Engineer: The target is Peptidase S9: MAKTYDGHGLRLGSEGGSTDAYREYAVTYQGSGLTISGRIAIPRGRGPFPAVVTAHGYVDPAAYVNGQTMLRERDYLARHGYVVLHVDYRNHAQSSRDPNADADLRIGYTEDVINAALALQKDPRVIPDRIGLVGRSMGGGVVYNALIVRPGLFKAAVAYSPVSSDAVDNFDRWVRRDPARSGVAKEVIARLGTPEAQPRAWADVSPRTFFGRISDPLMIHHGTLDEDCPIQWSRDTVAALKAAGRDVTFYVYPGERHTFVGQWPLSIRRTTAFLDAHLR

The starting minibinder is: MIRALMNELLDALERRGLDRLKGKLEDFYAQFYYENRGFFGEEEYIRRFFRNLSAWINRYLRDNDEAKREFEEIIRRFGFEEYVNIKLRR

Folding the sequences together gives this model.
């Protein structure tokens, strides 16, 4: 909580993936001593524009390529007048390396997203007080943390199929029980203890504990058949947000799994209407 | 071509009694397809698809070299062997 964020130096790279509605570029920016890569979609026409930062879900960093995932959200929002900055995160694509990211429960990804917004605020193509955040899966956890750490920076946020706001749920599901991640599990336990032995340490790294700090409106979308992130995690998150008196809108999608198919168009219209209401 | 390949990979998991993994592979394909369709030319789409499929195979079939070898054989038969990186235990 004592960290300072200094996101700056947004630099367009090669153009690729442009459409009749927007231009798209590789992009880098600086923050927290790191260079972070991403992709940026900039609507055609006269700016400045409101902006959205996108926070993606888990992809193996060794397989990840610049700008991977959330392409349809980025496309839709850019066609609707938003500058969209997709953050690769540290350890991904052309970003700086951080060997401790997993052991630190990936808190650095939240720093990368905060620094993206700060870099956008300094760019003349962007209206500096009109920046939103859209995250998916793991990136939904980034949404929760960003709203807690920097209330007021993102004027509206959306989470699709988010991970749990209780760090124990996430650790148990994807780290503790995965033999391929036994080294990460050991390192986390060495730092925090087990959840059973050190419940306070785990509460202290769980977004849910700090929901009282959130000041910005949040929308959550979740499918009822999600087998990666059970919808109960979002039901619990919404209950905790409401108990803390926070502004949350929750949409449930019967029959949808972790990746929306038939109801994705409804979800992105709801997302866009929500962002329009708060960023225009 | 990729759908036909996916059907054979799914059938292989079903024949091996790996119904949970079959469901995960269906979800992988749906996620990749709907997130990427219409955004890339054919060659770039293929490279991205098999890069991610390789990661899926190496993670979820980590301890099942027989399934990995069958997947590799099916992929080779469809002509996509140059796009994959499947790690076998020795």
């Amino acid at each position: 909580m004592a960290k300072t964020y200094d996101g700056h130096g947004l630099r367009l790279g090669s153009e690729g993936g442009s459409t009749d509605a927007y231009r798209e570029y590789a992009v880098t920016y600086q923050g927290s001593g790191l260079t972070i890569s991403g992709r940026i979609a900039i609507p055609r026409g006269r700016g400045p524009f409101p902006a959205v930062v996108t926070a993606h879900g888990y992809v193996d960093p060794a397989a990840y390529v610049n700008g991977q995932t959330m392409l349809r959200e980025r496309d839709y929002l850019a066609r609707h007048g938003y500058v969209v900055l997709h953050v690769d995160y540290r350890n991904h694509a052309q970003s700086s390396r951080d060997p401790n990211a997993d052991a630190d429960l990936r808190i650095g990804y939240t720093e990368d997203v905060i620094n993206a917004a700060l870099a956008l605020q300094k760019d003349p193509r962007v209206i500096p007080d009109r920046i939103g955040l859209v995250g998916r899966s793991m990136g939904g956890g980034v949404v929760y943390n960003a709203l807690i750490v920097r209330p007021g920076l993102f004027k509206a946020a959306v989470a699709y199929s988010p991970v749990s706001s209780d760090a124990v749920d996430n650790f148990d599901r994807w780290v503790r029980r995965d033999p391929a991640r036994s080294g990460v599990a050991k390192e986390v336990i060495a730092r925090l203890g087990t959840p059973e032995a050190q419940p306070r340490a785990w509460a202290d790294v769980s977004p849910r504990t700090f929901f009282g700090r959130i000041s910005d409106p949040l929308m959550i979308h979740h499918g009822t058949l999600d087998e990666d992130c059970p919808i109960q995690w979002s039901r619990d998150t919404v209950a905790a947000l409401k108990a803390a008196g926070r502004d949350v809108t929750f949409y449930v999608y019967p029959g949808e799994r972790h990746t929306f198919v038939g109801q994705w168009p409804l979800s992105i219209r709801r997302t866009t209407a929500f962002l329009d209401a708060h960023l225009r | 071509m990729i759908r036909a390949l996916m059907n054979e990979l799914l059938d292989a998991l079903e024949r091996r009694g790996l119904d949970r993994l079959k469901g995960k592979l269906e979800d992988f394909y749906a996620q990749f397809y709907y997130e990427n369709r219409g955004f890339f030319g054919e060659e770039e789409y293929i490279r991205r698809f098999f890069r991610n499929l390789s990661a899926w195979i190496n993670r979820y079939l980590r301890d099942n070299d027989e399934a990995k070898r069958e997947f590799e054989e099916i992929i080779r038969r469809f002509g996509f062997e140059e796009y994959v990186n499947i790690k076998l235990r020795r």

Analyst: Every structure and binding outcome here is computed, not measured.

Engineer: What does Y34I+R51H do to the binder?

Analyst: Predicted binding is about unchanged. In helix 2, Ile34 only grazes the target's Val261, where tyrosine rested. In helix 3, His51 keeps arginine's hydrogen bond to the backbone of target Ala63 but loses target Ala62 and Val65. The starting design remains the running best.

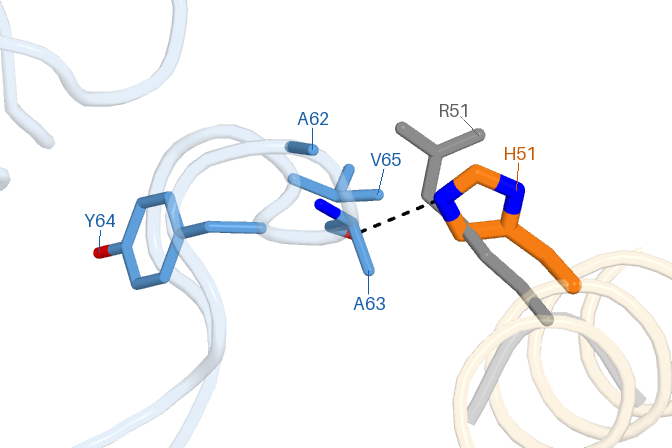
R51H beside target Ala62 to Val65, with the old side chain gray, the new one orange and target residues blue. The close-ups each come from a single predicted structure, whose polar contacts are dashed; the discussion ignores those that don't recur across predictions.

Engineer: And R51Q+A55F, both in helix 3?

Analyst: That is predicted to bind far worse. Neither new residue holds a target contact, and the pose shifts. Losing Arg51's hydrogen bonds to the target backbone may remove an anchor, though the bulky Phe55 could contribute.

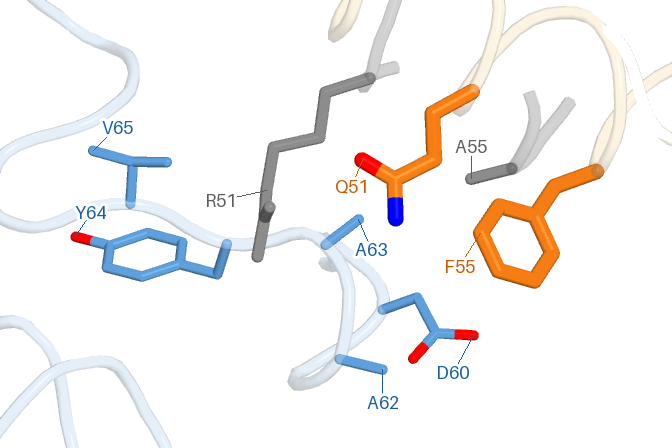
R51Q+A55F with target Asp60 and Ala62 to Val65.

Engineer: How does N36D+F39I fare?

Analyst: It is predicted to diminish binding sharply. The binder's loop residue Phe39 lies against target Leu71, Arg72 and Asp75; the smaller isoleucine meets target Gln68 and Leu71. Binder Asp36 gains a hydrogen bond to Gln68, but binder Asp27 loses its salt bridge to target Arg257.

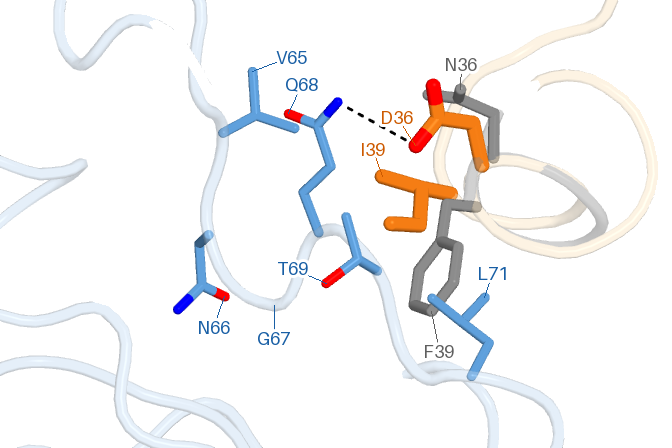
N36D+F39I near target Gln68 and Leu71, with the old binder overlaid on the new pose.

Engineer: What about Y34H+F39M?

Analyst: This too is predicted to bind much worse. His34 trades target Val261 for Arg72, while Met39 leaves target Arg72 and Asp75 for Gly67 and Gln68. The bridge to target Arg257 breaks again, so the original aromatic rings may help seat the binder.

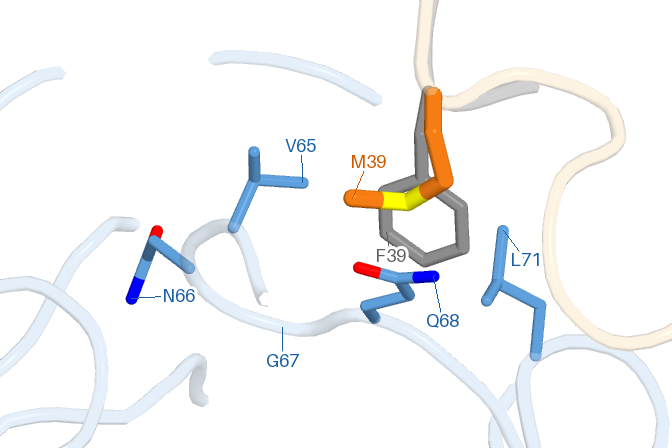
F39M near target Gly67, Gln68 and Leu71, with the old binder overlaid on the new pose.

Engineer: And F39H+R48A?

Analyst: Predicted binding holds roughly level. His39 only skims target Glu24 and Leu71, but Ala48 in helix 3 settles against target Val65. Binder Glu35 and Asn36 gain hydrogen bonds to the target backbone, which may compensate.

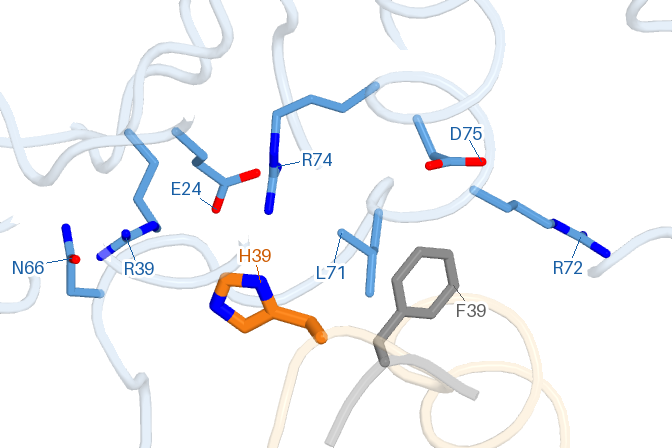
F39H with target Glu24, Leu71, Arg72 and Asp75.

Engineer: What comes of F40I+R48M?

Analyst: The pair is predicted to bind worse. Met48 gains contact with target Val65 and Gln68, but Ile40 in the loop scarcely reaches target Leu71. Losing phenylalanine's hydrophobic contact there may outweigh the gain.

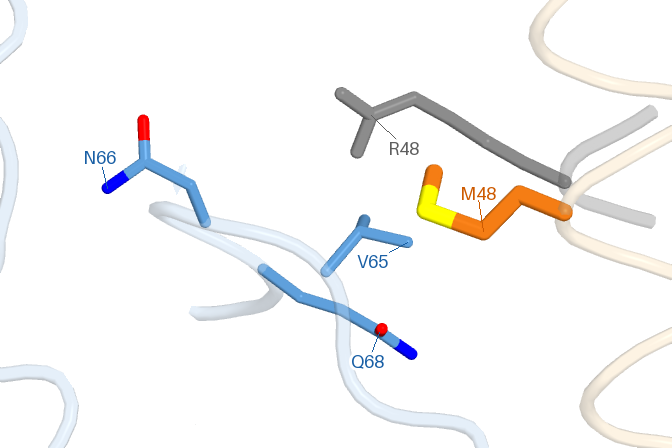
R48M with target Val65, Asn66 and Gln68.

Engineer: And F39I+R51V?

Analyst: It is predicted to diminish binding greatly. Ile39 again misses target Arg72 and Asp75, and Val51, short and nonpolar, cannot replace arginine's hydrogen bonds. The pose shifts, and binder Asn52 loses its hydrogen bond to target Gln68.

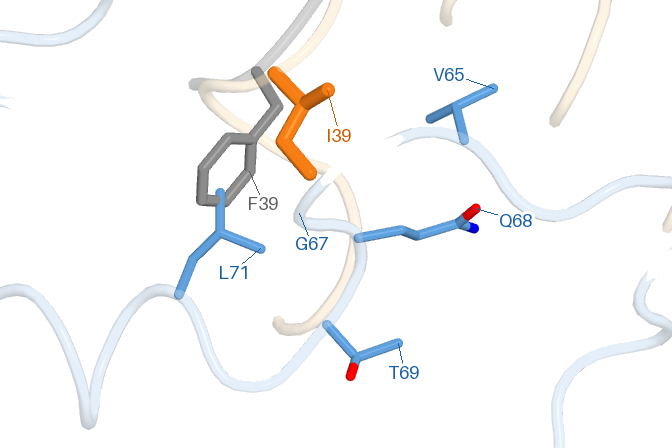
F39I near target Gln68 and Leu71, with the old binder overlaid on the new pose.

Engineer: How about R48H+R62Q?

Analyst: That design is predicted to bind far worse. His48 meets target Val65, while Gln62, in a loop, gives up arginine's contact with target Ala180. Binder Phe39 and Phe40 also lose contacts, so the harm may be indirect.

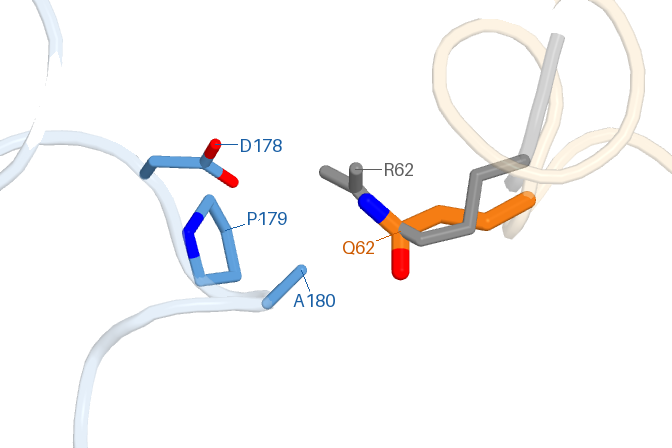
R62Q with target Asp178, Pro179 and Ala180.

Engineer: And F39Q+R51M?

Analyst: It is predicted to bind much worse. No reliable placement emerges, so its contacts are unknown. Removing both the ring beside target Leu71 and the hydrogen bond donor to target Ala62 and Ala63 is a plausible cause.

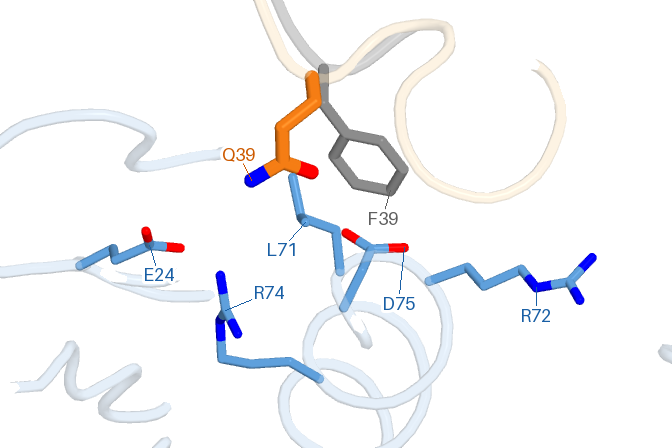
F39Q near target Leu71, Arg72 and Asp75, with the variant overlaid on the earlier pose.

Engineer: What does G23R+E26D do?

Analyst: It is predicted to boost binding. Neither helix 2 position engaged the target steadily before. Now Arg23 forms a salt bridge with target Glu227, and Asp26 with target Arg257. Pairing opposite charges probably extends the interface, and this becomes the running best.

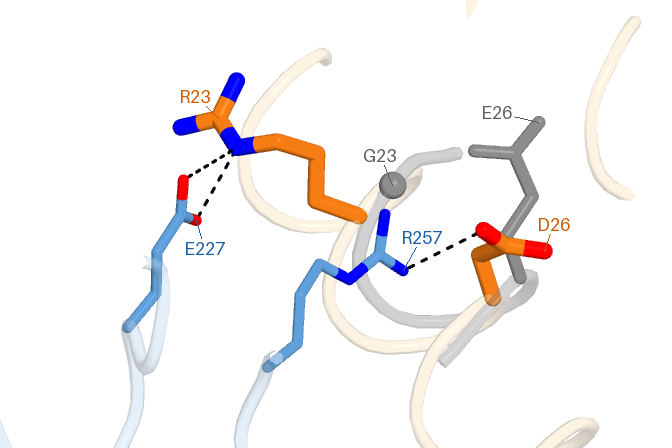
G23R+E26D with target Glu227 and Arg257.

Engineer: From there, D26Q+R48V?

Analyst: This is predicted to bind better still, and both substitutions carry forward with Arg23. Gln26 gives up the new bridge to target Arg257, while Val48 nestles against target Val65, which arginine only brushed. Binder Glu35 also gains a backbone hydrogen bond with target Leu71. The hydrophobic fit may help, but neither substitution is isolated.

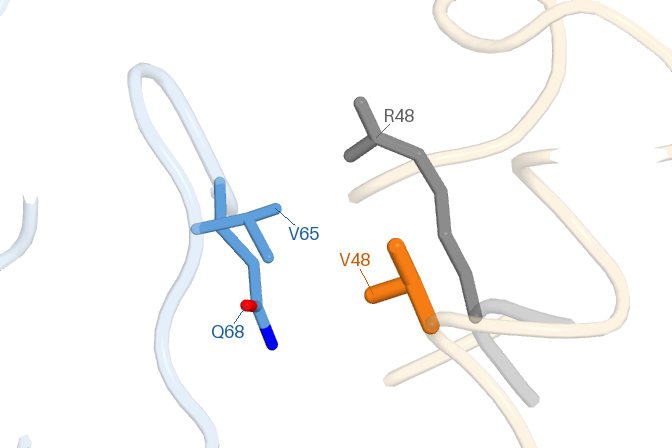
R48V with target Val65 and Gln68.

Engineer: And F32L+A55I?

Analyst: That is predicted to diminish binding. Leu32 in helix 2 loses a faint contact with target Gln68, as binder Asn52 loses its hydrogen bond there. Ile55 reaches target Ala63 as well as Asp60, apparently without making up the difference.

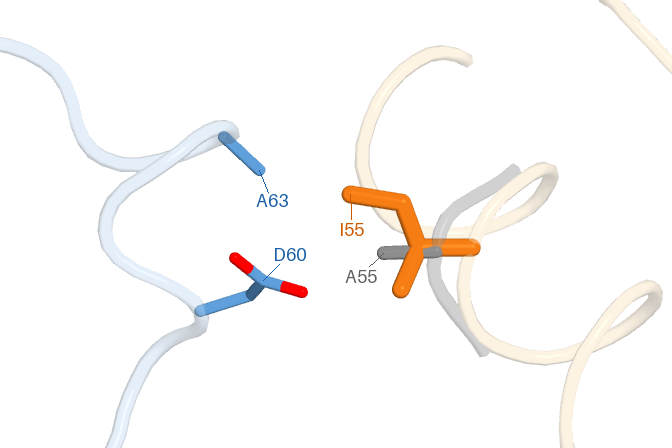
A55I with target Asp60 and Ala63.

Engineer: What about A30V+E35R, in helix 2?

Analyst: They are predicted to diminish binding steeply. Val30 stays peripheral, but Arg35 puts a positive charge beside target Arg136, where glutamate made a salt bridge. Repulsion is a likely factor, and binder Arg23 also loses its bridge to target Glu227.

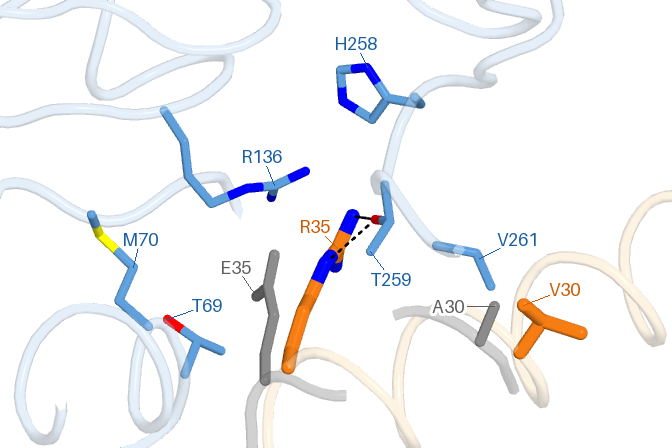
A30V+E35R with target Arg136, Thr259 and Val261.

Engineer: And K24R+E35D?

Analyst: This variant is predicted to bind worse. Arg24, like lysine, hardly reaches target Asp228. Asp35 keeps its charge but seems too short to bridge to target Arg136, and sits near the target's similarly negative Glu73.

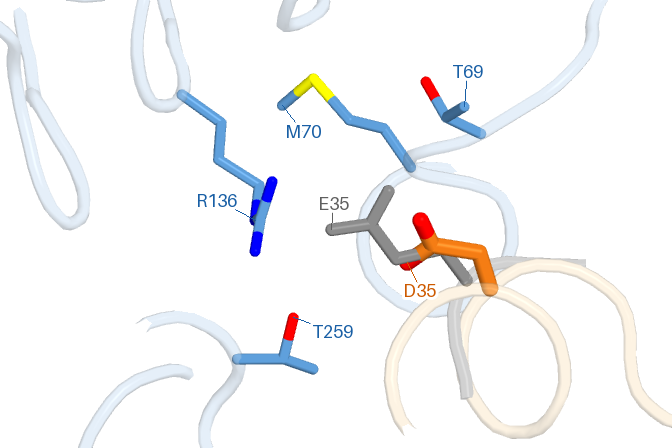
E35D with target Thr69, Met70, Arg136 and Thr259.

Engineer: How does E35S+R62Q compare?

Analyst: Predicted binding is much the same, so the running best stays. Ser35 loses the bridge to target Arg136, but its backbone bonds to target Met70 as well as Leu71, perhaps compensating. Gln62 loosens contact with target Ala180. Its tolerance here hints that R62Q alone doesn't explain the R48H+R62Q trial.

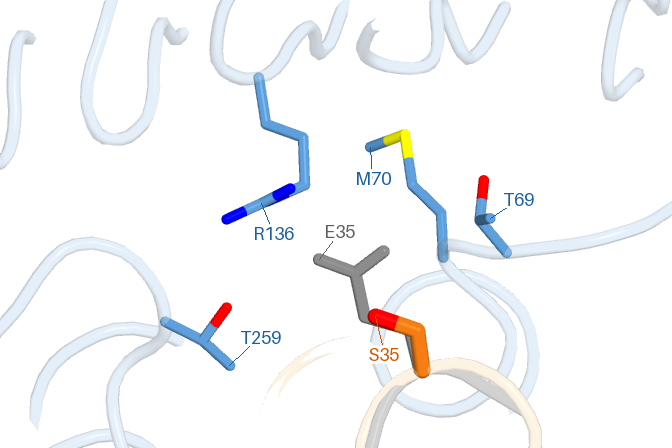
E35S with target Thr69, Met70, Arg136 and Thr259.

Engineer: And A30I+V48R?

Analyst: No real change in binding is predicted, and neither is kept. Ile30 only skims target Thr259 and Val261. Arg48 eases away from target Val65, while binder Phe40 regains target Leu71 and binder Arg51 its bond to target Ala63. Valine at 48 therefore looks dispensable.

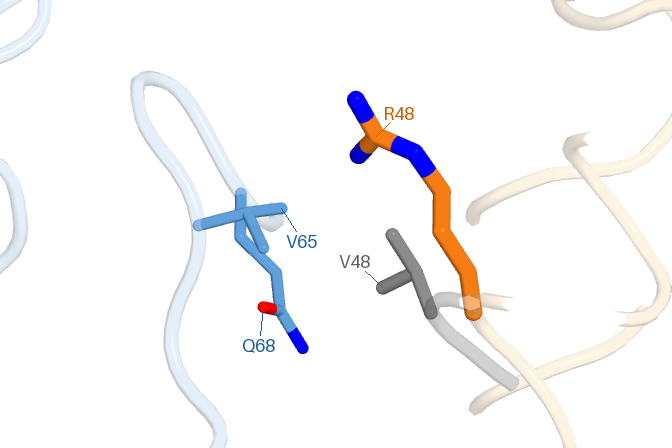
V48R with target Val65 and Gln68.

Engineer: What about E35L+A55Q?

Analyst: It is predicted to bind far worse. Leu35 makes the same backbone bonds as serine, but sets a greasy side chain against the charged target Arg136, which may be costly. Gln55 spreads from target Asp60 onto Ala63 and could share the blame.

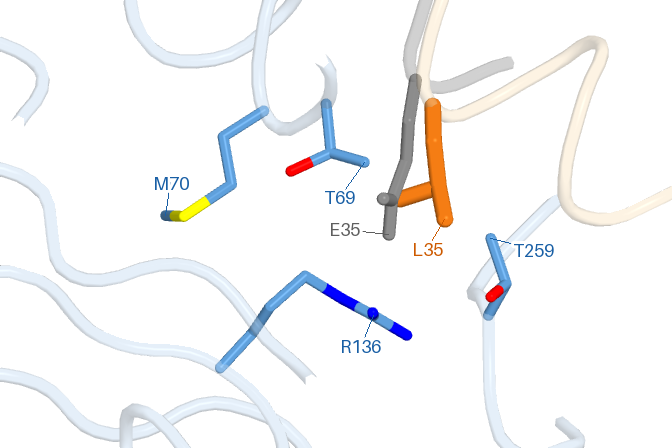
E35L with target Thr69, Met70, Arg136 and Thr259.

Engineer: Which design is best overall?

Analyst: The one carrying G23R+E26Q+R48V, predicted to bind better than the start, with a confidently modelled interface: MIRALMNELLDALERRGLDRLKRKLQDFYAQFYYENRGFFGEEEYIRVFFRNLSAWINRYLRDNDEAKREFEEIIRRFGFEEYVNIKLRR

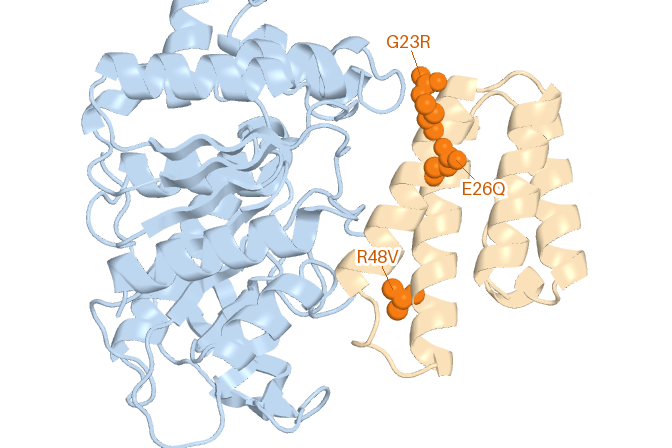
The final complex, with the target pale blue, the binder pale orange and side chains that differ from the start as orange spheres.

Engineer: What does this target want from a binder?

Analyst: The predictions favor complementary charges along helix 2: binder Arg23, Asp27 and Glu35 facing target Glu227, Arg257 and Arg136, respectively. Serine appears tolerable at 35, whereas designs with arginine, aspartate or leucine there fall behind.

In the binder's loop, they favor aromatic rings at 39 and 40, near target Leu71 and Val65. In helix 3, they favor binder Arg51 donating a hydrogen bond to the target backbone, Asn52 bonding to target Gln68, and Val48 against target Val65, though position 48 is more forgiving. Binder Arg59 bridges to target Asp178 but is never varied.

They disfavor nonaromatic residues at binder position 39, glutamine, valine or methionine at 51, and larger replacements for Ala55. Every trial pairs substitutions, so each single-position preference remains an inference.